# Mutating a minibinder against a response regulator receiver domain

The starting design is a 65-residue minibinder that rests two helices and a strand against its target, a response regulator receiver domain-containing protein from Tranquillimonas alkanivorans.

Target sequence: MGICRSVVIVEDNVLIALDLADHCEELGLHVMAVAHSAAQARERFAGLRPDAVLSDLELGAGPDGADAVRELRAELPEIRVVFITAATRRASLERMMALRPDAVLRKPVRRAELAEALGVTLLRPSR

Starting design: MYDVEAESGDGYVRIRISRKTLRKLLRKNGSELNKKLSSVDMKIKDGYVYLEMTKSEFEDFAKDL

Predicted complex (target, then binder):
Amino acid sequence: MGICRSVVIVEDNVLIALDLADHCEELGLHVMAVAHSAAQARERFAGLRPDAVLSDLELGAGPDGADAVRELRAELPEIRVVFITAATRRASLERMMALRPDAVLRKPVRRAELAEALGVTLLRPSR
Amino acid sequence: MYDVEAESGDGYVRIRISRKTLRKLLRKNGSELNKKLSSVDMKIKDGYVYLEMTKSEFEDFAKDL
Repeated sequence: MGICRSVVIVEDNVLIALDLADHCEELGLHVMAVAHSAAQARERFAGLRPDAVLSDLELGAGPDGADAVRELRAELPEIRVVFITAATRRASLERMMALRPDAVLRKPVRRAELAEALGVTLLRPSR
Repeated sequence: MYDVEAESGDGYVRIRISRKTLRKLLRKNGSELNKKLSSVDMKIKDGYVYLEMTKSEFEDFAKDL
């Protein structure tokens, strides 16, 4: 049973990806890779063994965050899955929930919510 | 302190930019810069963002600076 130390991020909005990376690093986590689409996730995460994936559900046109996570879980069945979502389509939510994520957070994501979702103890008072 | 560094070779341009500066650019340039950046290789480390792109992609990126 491992402590979460490393993450990968799937998020098509670069500002949000930077915010998530900042939150992760403030929590002491290593951000191993960032992908802006499911196709990039497949390529950039190949061979990596992160403890968790943080994924937006909506990634623009093409395969979504559920697709990216499904592929990653096929390689890493025990990976912790945290979805980060705005208000979104019901079909997308159903596909997300079928993957049995460990947590689902709404945007904007606060550091304390992310720490809880990842099972990480806060080193500073929550904001 | 230098927020942006760039070098080129092998048909690629490699850029190191501070997260603070990149955020400012994204807030001012909106979705057009986001689209350009979302297609290039990005690594986030130690307060910096490391980008690797083709020369053509760099020329498009530079228009937003």

In binder helix 1, R19 and R23 form salt bridges with an acidic patch (target D19, D22 and E25), while L22 and L26 cover a hydrophobic one (target V14, L15 and L18). Helix 2 meets the target around V14 and H36, and strand 2 reaches target A21 and V34.

All structures and binding changes here are computational predictions, not experimental observations. Each mutant is compared with the parent sequence, the best design up to that point.

## R19Y/R27F

Problem: In helix 1, binder R19 pairs with target D22 and E25, and binder R27 grazes target L15. What happens when both become aromatic?

Solution: The predicted effect is negative, and no reliable binding pose emerges. Lost charge or added bulk could be responsible, but the two mutations cannot be separated.

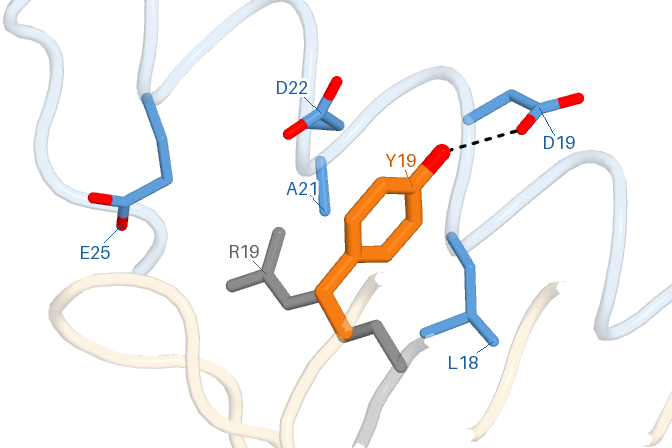
R19Y near target D22 and E25, with the old side chain gray, the new one orange and target residues blue. Dashes in these pictures mark polar contacts in a single prediction; the text goes by what most predictions agree on, which may be fewer bonds.

## M42I

Problem: Binder M42, in strand 2, lies against target V14. How does isoleucine fare there?

Solution: Its predicted effect is negative, and the binder's placement becomes uncertain. A shorter, branched side chain may lack methionine's flexible reach.

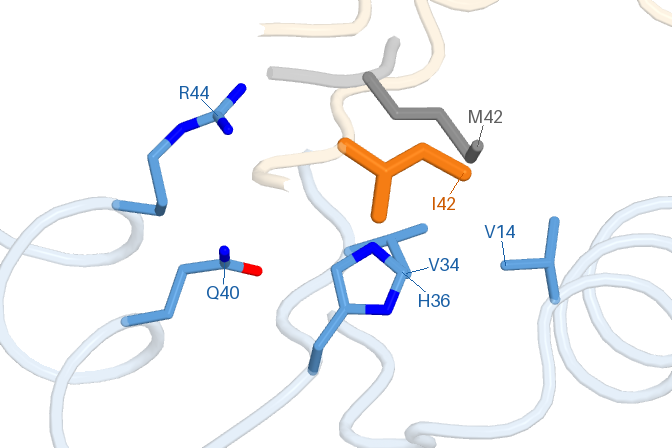
M42I with target V14, H36 and R44.

## R23K/L26H

Problem: In helix 1, binder R23 forms salt bridges with target D19 and D22, touches L15 and hydrogen-bonds to the L18 backbone. Binder L26 covers target V14 and L15. What do lysine and histidine do?

Solution: Together they have a strongly negative predicted effect, leaving no trustworthy pose. Polar histidine may suit the hydrophobic patch poorly, though either mutation could contribute.

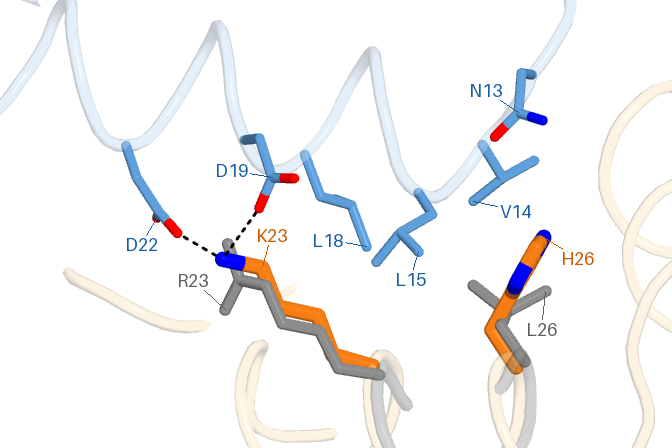
R23K/L26H with target V14, L15, D19 and D22.

## N34Q

Problem: Binder N34, in helix 2, hydrogen-bonds to the target backbone at D12 and V14 and touches target N13 and V14. Does an extra methylene matter?

Solution: It does: the predicted effect is negative, and the pose is unresolved. Backbone partners have little freedom to move, so a longer amide may overshoot them.

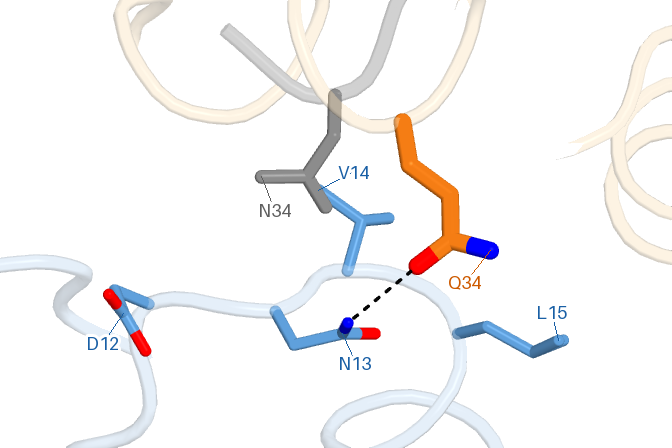
N34Q with target D12, N13 and V14.

## L26F

Problem: Binder L26 sits against target V14 and L15. What follows from a larger hydrophobic side chain at this helix 1 position?

Solution: The predicted effect is negative. There is no dependable pose to inspect, but the ring may be too bulky for the space.

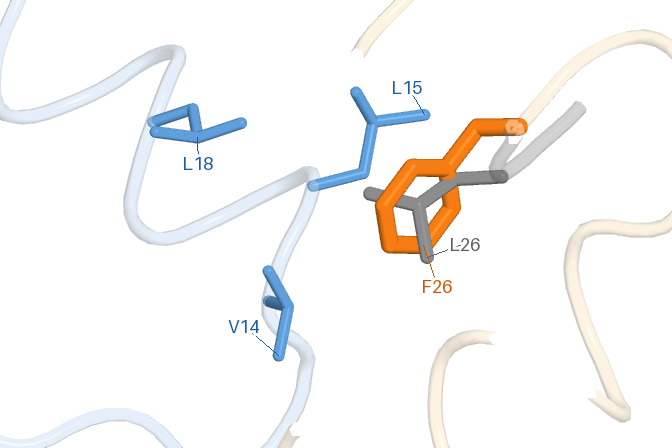
L26F with target V14, L15 and L18.

## L26S

Problem: And if the same binder leucine, over target V14 and L15, becomes a small, polar serine?

Solution: Here the predicted effect is strongly negative, again without a settled pose. Serine probably leaves the patch uncovered. Alongside L26F, this suggests that both size and hydrophobicity matter.

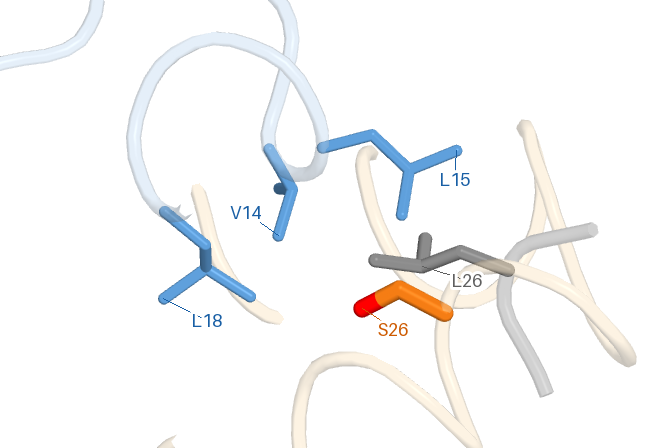
L26S with target V14, L15 and L18.

## I44V

Problem: Binder I44, in strand 2, contacts target L18, A21 and V34. What does trimming one carbon do?

Solution: The predicted effect is positive, and I44V enters the parent sequence. Valine keeps target A21 and V34 and exchanges L18 for V31. The smaller side chain may let the strand settle more comfortably.

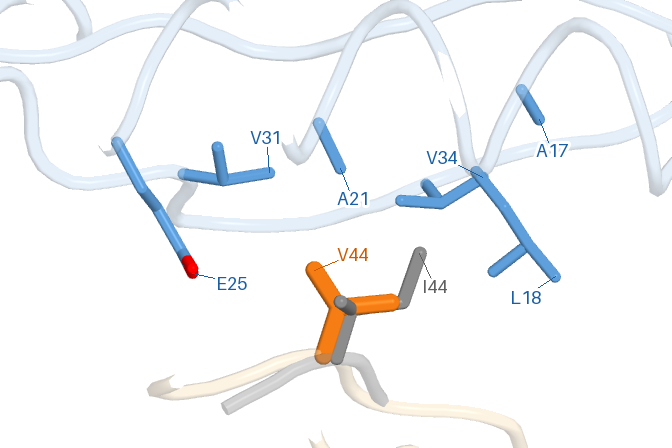
I44V with target L18, A21, V31 and V34.

## R23K/E52R

Problem: Binder R23 now touches target L15 and L18, bonds to the L18 backbone and pairs with D19 and D22. Binder E52, in strand 3, makes no lasting target contact. What comes of mutating both?

Solution: The pair has a positive predicted effect, and both are kept. K23 loses the backbone bond but retains the other contacts, while binder R19 gains packing against target D22, and binder V49 against target L18. Lysine may fit better, or R52 may complement the target's acidity from a distance; neither is isolated. The earlier R23K/L26H result now points toward histidine.

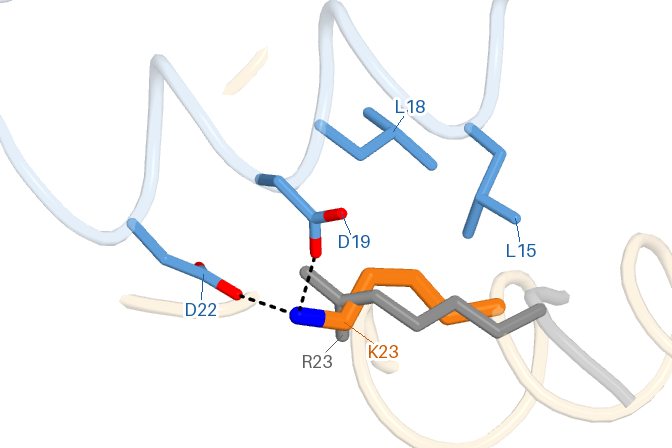
R23K with target L15, L18, D19 and D22.

## S38T

Problem: Binder S38, in helix 2, touches target H36, and its backbone hydrogen-bonds to target Q40. What does an added methyl group do?

Solution: The predicted effect is positive, so T38 is carried forward. Both contacts persist, and binder K23 gains packing against target D19. A subtle repositioning is possible, but the local contacts do not explain the gain.

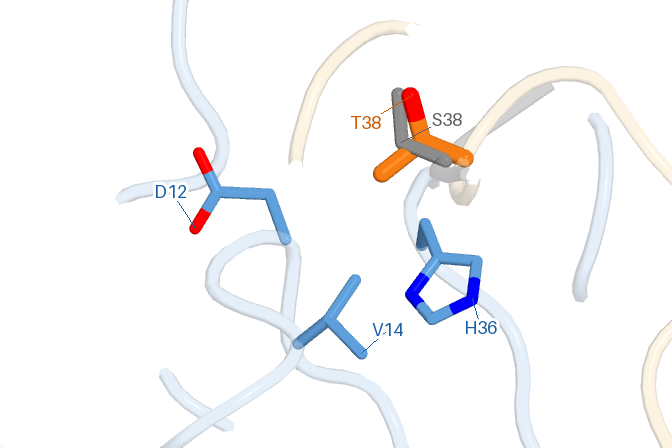
S38T with target D12, V14 and H36.

## V49F

Problem: Binder V49, in strand 3, rests against target L18. How does phenylalanine compare?

Solution: This mutant has a strongly negative predicted effect and cannot be placed reliably. The ring probably crowds a space that valine already fills.

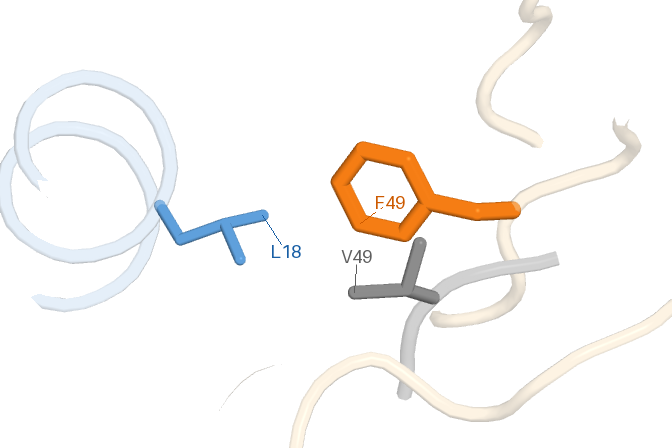
V49F with target L18.

## S31E

Problem: Binder S31, in helix 2, has no consistent target partner. What does a negative charge do here?

Solution: The predicted effect is essentially neutral, and the parent sequence keeps serine. Glutamate finds no partner either, which likely explains the indifference.

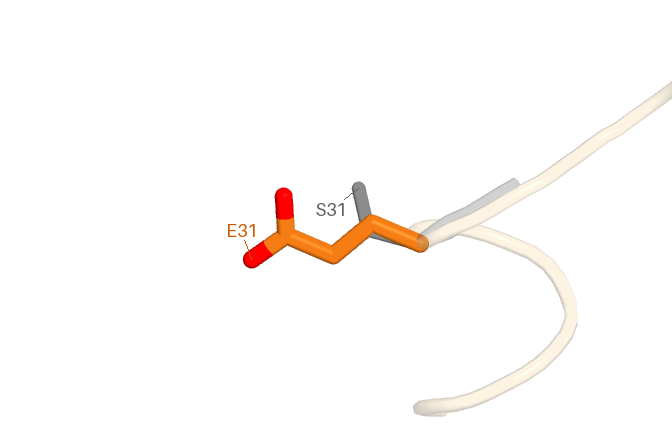
S31E, with no target residue near enough to draw.

## M42I/G47V

Problem: Binder M42 now only brushes target V14, H36 and R44, while the backbone of binder G47, in a loop, hydrogen-bonds to target E25. What if both become branched residues?

Solution: The predicted effect is strongly negative, with no credible pose. Valine may resist a loop conformation open to glycine, but M42I was unfavorable by itself earlier, so G47V cannot take all the blame.

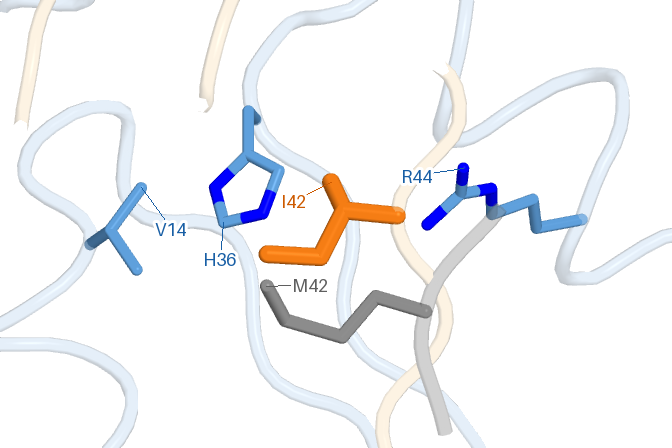
M42I with target V14, H36 and R44.

## R27V/M42S

Problem: Binder R27 now leans on target L15, and binder M42 skims target V14, H36 and R44. What does shortening both do?

Solution: A large negative effect is predicted. S42 gains a hydrogen bond to target R44, but V27 scarcely reaches target L15. Binder R19 and V44 lose packing against target D22 and V31, respectively, and binder D46 loses its backbone bond to target E25. This suggests a wider shift, which either mutation could cause.

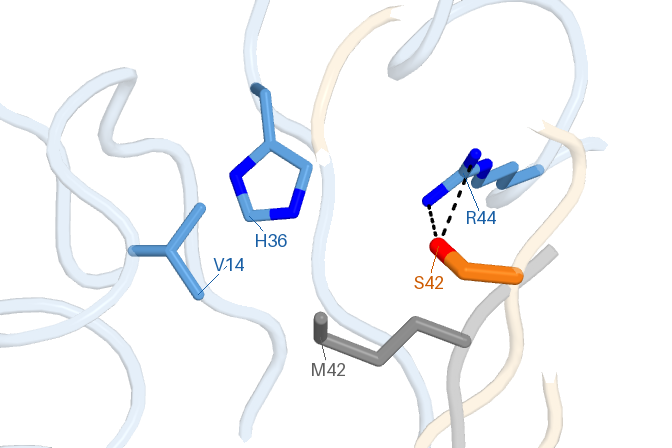
M42S with target V14, H36 and R44.

## K23L

Problem: Binder K23 lies along target L15, L18 and D19 and forms salt bridges with D19 and D22. How does leucine fare in this mixed environment?

Solution: The predicted effect is strongly negative, and the pose becomes uncertain. Leucine offers a hydrophobic surface but no charge, so the salt bridges probably matter.

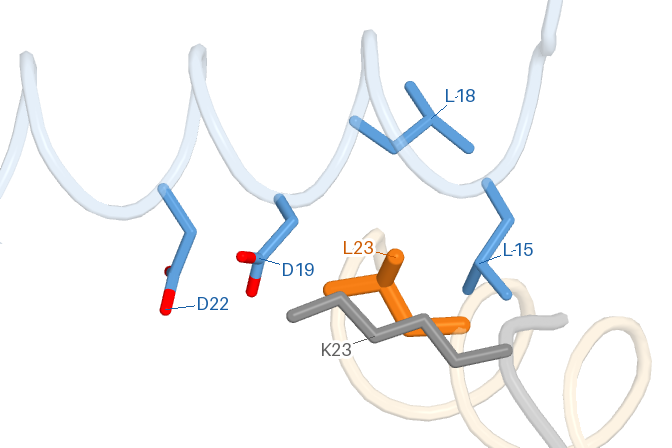
K23L with target L15, L18, D19 and D22.

## R19K

Problem: Binder R19 touches target L18 and D22 and pairs with D22 and E25. What happens when lysine supplies the charge?

Solution: The swap has a negative predicted effect, although K19 keeps those contacts. Binder V44 loses target V31, and binder D46 loses both its backbone bond to target E25 and its closeness to that like charge. The missing bond may contribute, but the evidence is mixed.

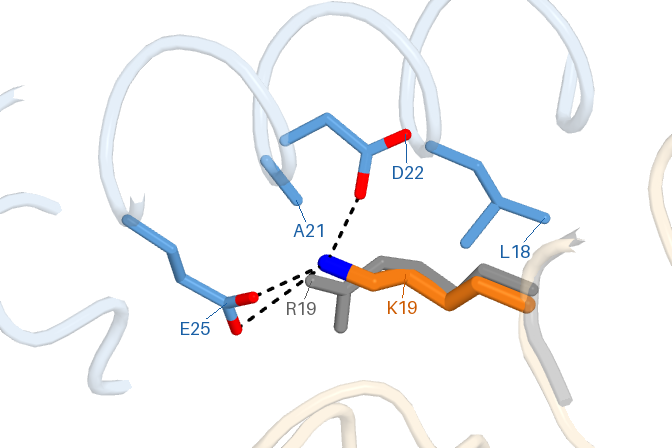
R19K with target L18, D22 and E25.

## R27Y

Problem: Binder R27 contacts target L15 from helix 1. What does tyrosine bring?

Solution: The predicted effect is about neutral, and arginine stays. Y27 makes no persistent target contact, suggesting that this position's contact with target L15 is dispensable.

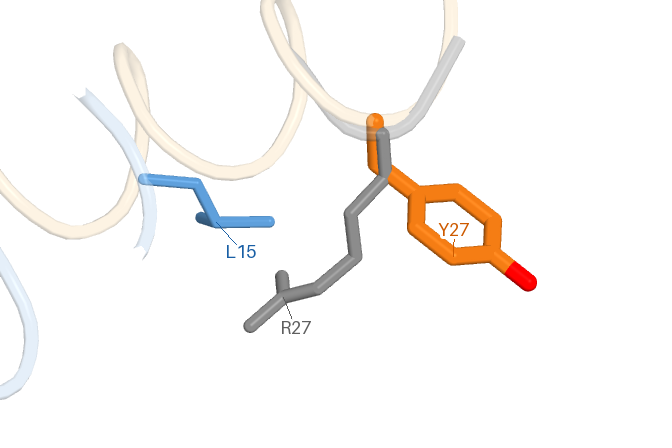
R27Y with target L15.

## R19S

Problem: Binder R19 still touches target L18 and D22 and forms salt bridges with D22 and E25. What if it shrinks to serine?

Solution: The predicted effect is positive, and S19 joins the parent sequence. A hydrogen bond to target D22 replaces the old contacts, and binder V44 loses target V31. Exposed salt bridges can cost as much in desolvation and lost flexibility as they return, which might explain why compact serine outperforms both arginine and lysine.

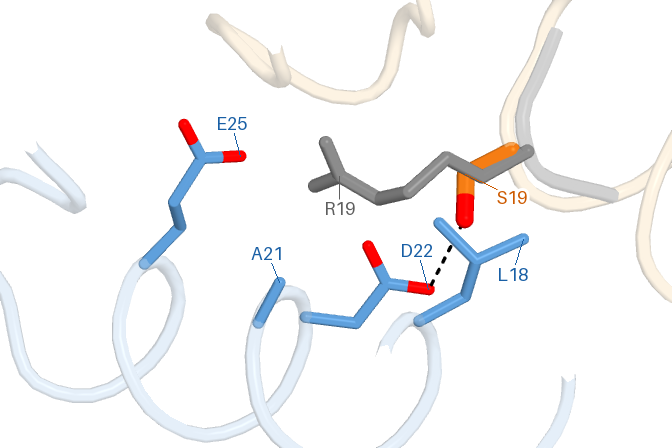
R19S with target L18, D22 and E25.

## N34E

Problem: Binder N34 touches target V14 and bonds to the target backbone at D12 and V14. How does glutamate do in its place?

Solution: Its predicted effect is negative. E34 touches target N13 and V14 and keeps the V14 bond, but loses the one to D12; binder V49 also loses target L18. Charged glutamate cannot donate a side-chain hydrogen bond and, like glutamine, may be too long.

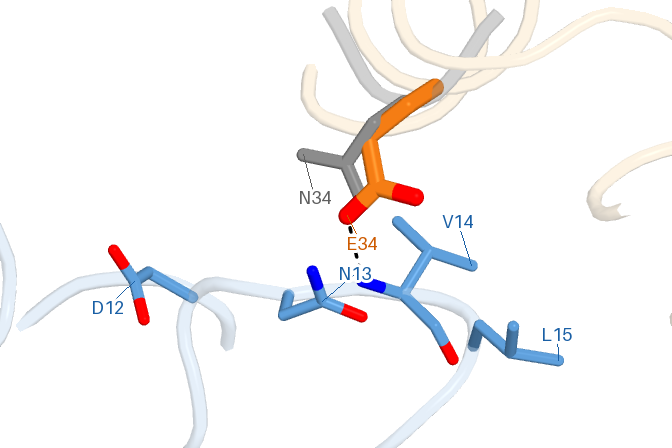
N34E with target D12, N13 and V14.

## D41L

Problem: Binder D41, in strand 2, makes only glancing contact with target R44. What does a hydrophobic replacement do?

Solution: The predicted effect is negative, so aspartate stays. Leucine's contact is just as faint, leaving the result unexplained, though longer-range attraction to target R44 may be lost.

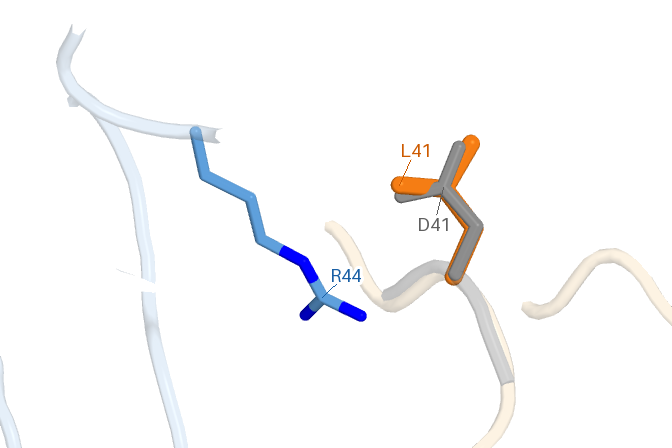
D41L with target R44.

## R19S/R23K/S38T/I44V/E52R

The best design overall carries these five mutations. Relative to the start, their predicted effect is strongly positive, and the interface is modelled with confidence.

Final design: MYDVEAESGDGYVRIRISSKTLKKLLRKNGSELNKKLTSVDMKVKDGYVYLRMTKSEFEDFAKDL

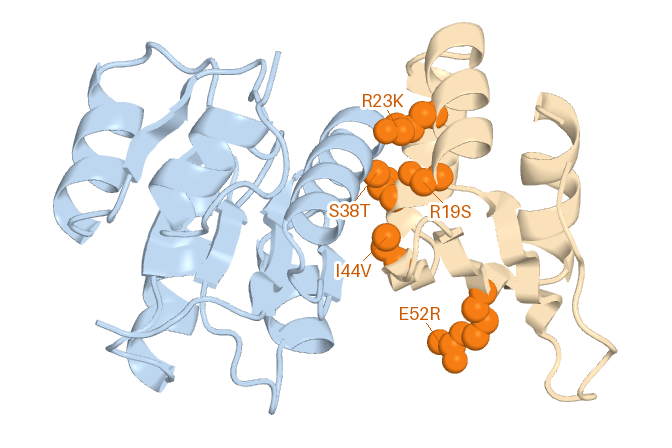
The final complex, with the target pale blue, the binder pale orange and side chains that differ from the start as orange spheres.

## What this target wants from a binder

The predictions favor moderately sized aliphatic side chains over target V14, L15 and L18, supplied by binder L22, L26, L37, M42 and V49, although positions 22 and 37 are untested. They favor valine over isoleucine at binder position 44, beside target A21, and threonine over serine at binder position 38, beside target H36.

At the acidic patch, they favor a positive charge at binder position 23, facing target D19 and D22, but a small hydrogen-bonding serine at position 19. Binder N34 appears to have the length and donor group to engage the target backbone, while the backbone of binder D46 and G47 holds target E25.

On the binder, the predictions argue against phenylalanine at 26 or 49, serine at 26, leucine at 23 or 41, lysine at 19, isoleucine at 42 and longer side chains at 34. Replacing G47 looks risky, though it is tested only in a pair. Positions 27 and 31 appear more tolerant, each accepting its one solo mutation with little predicted change.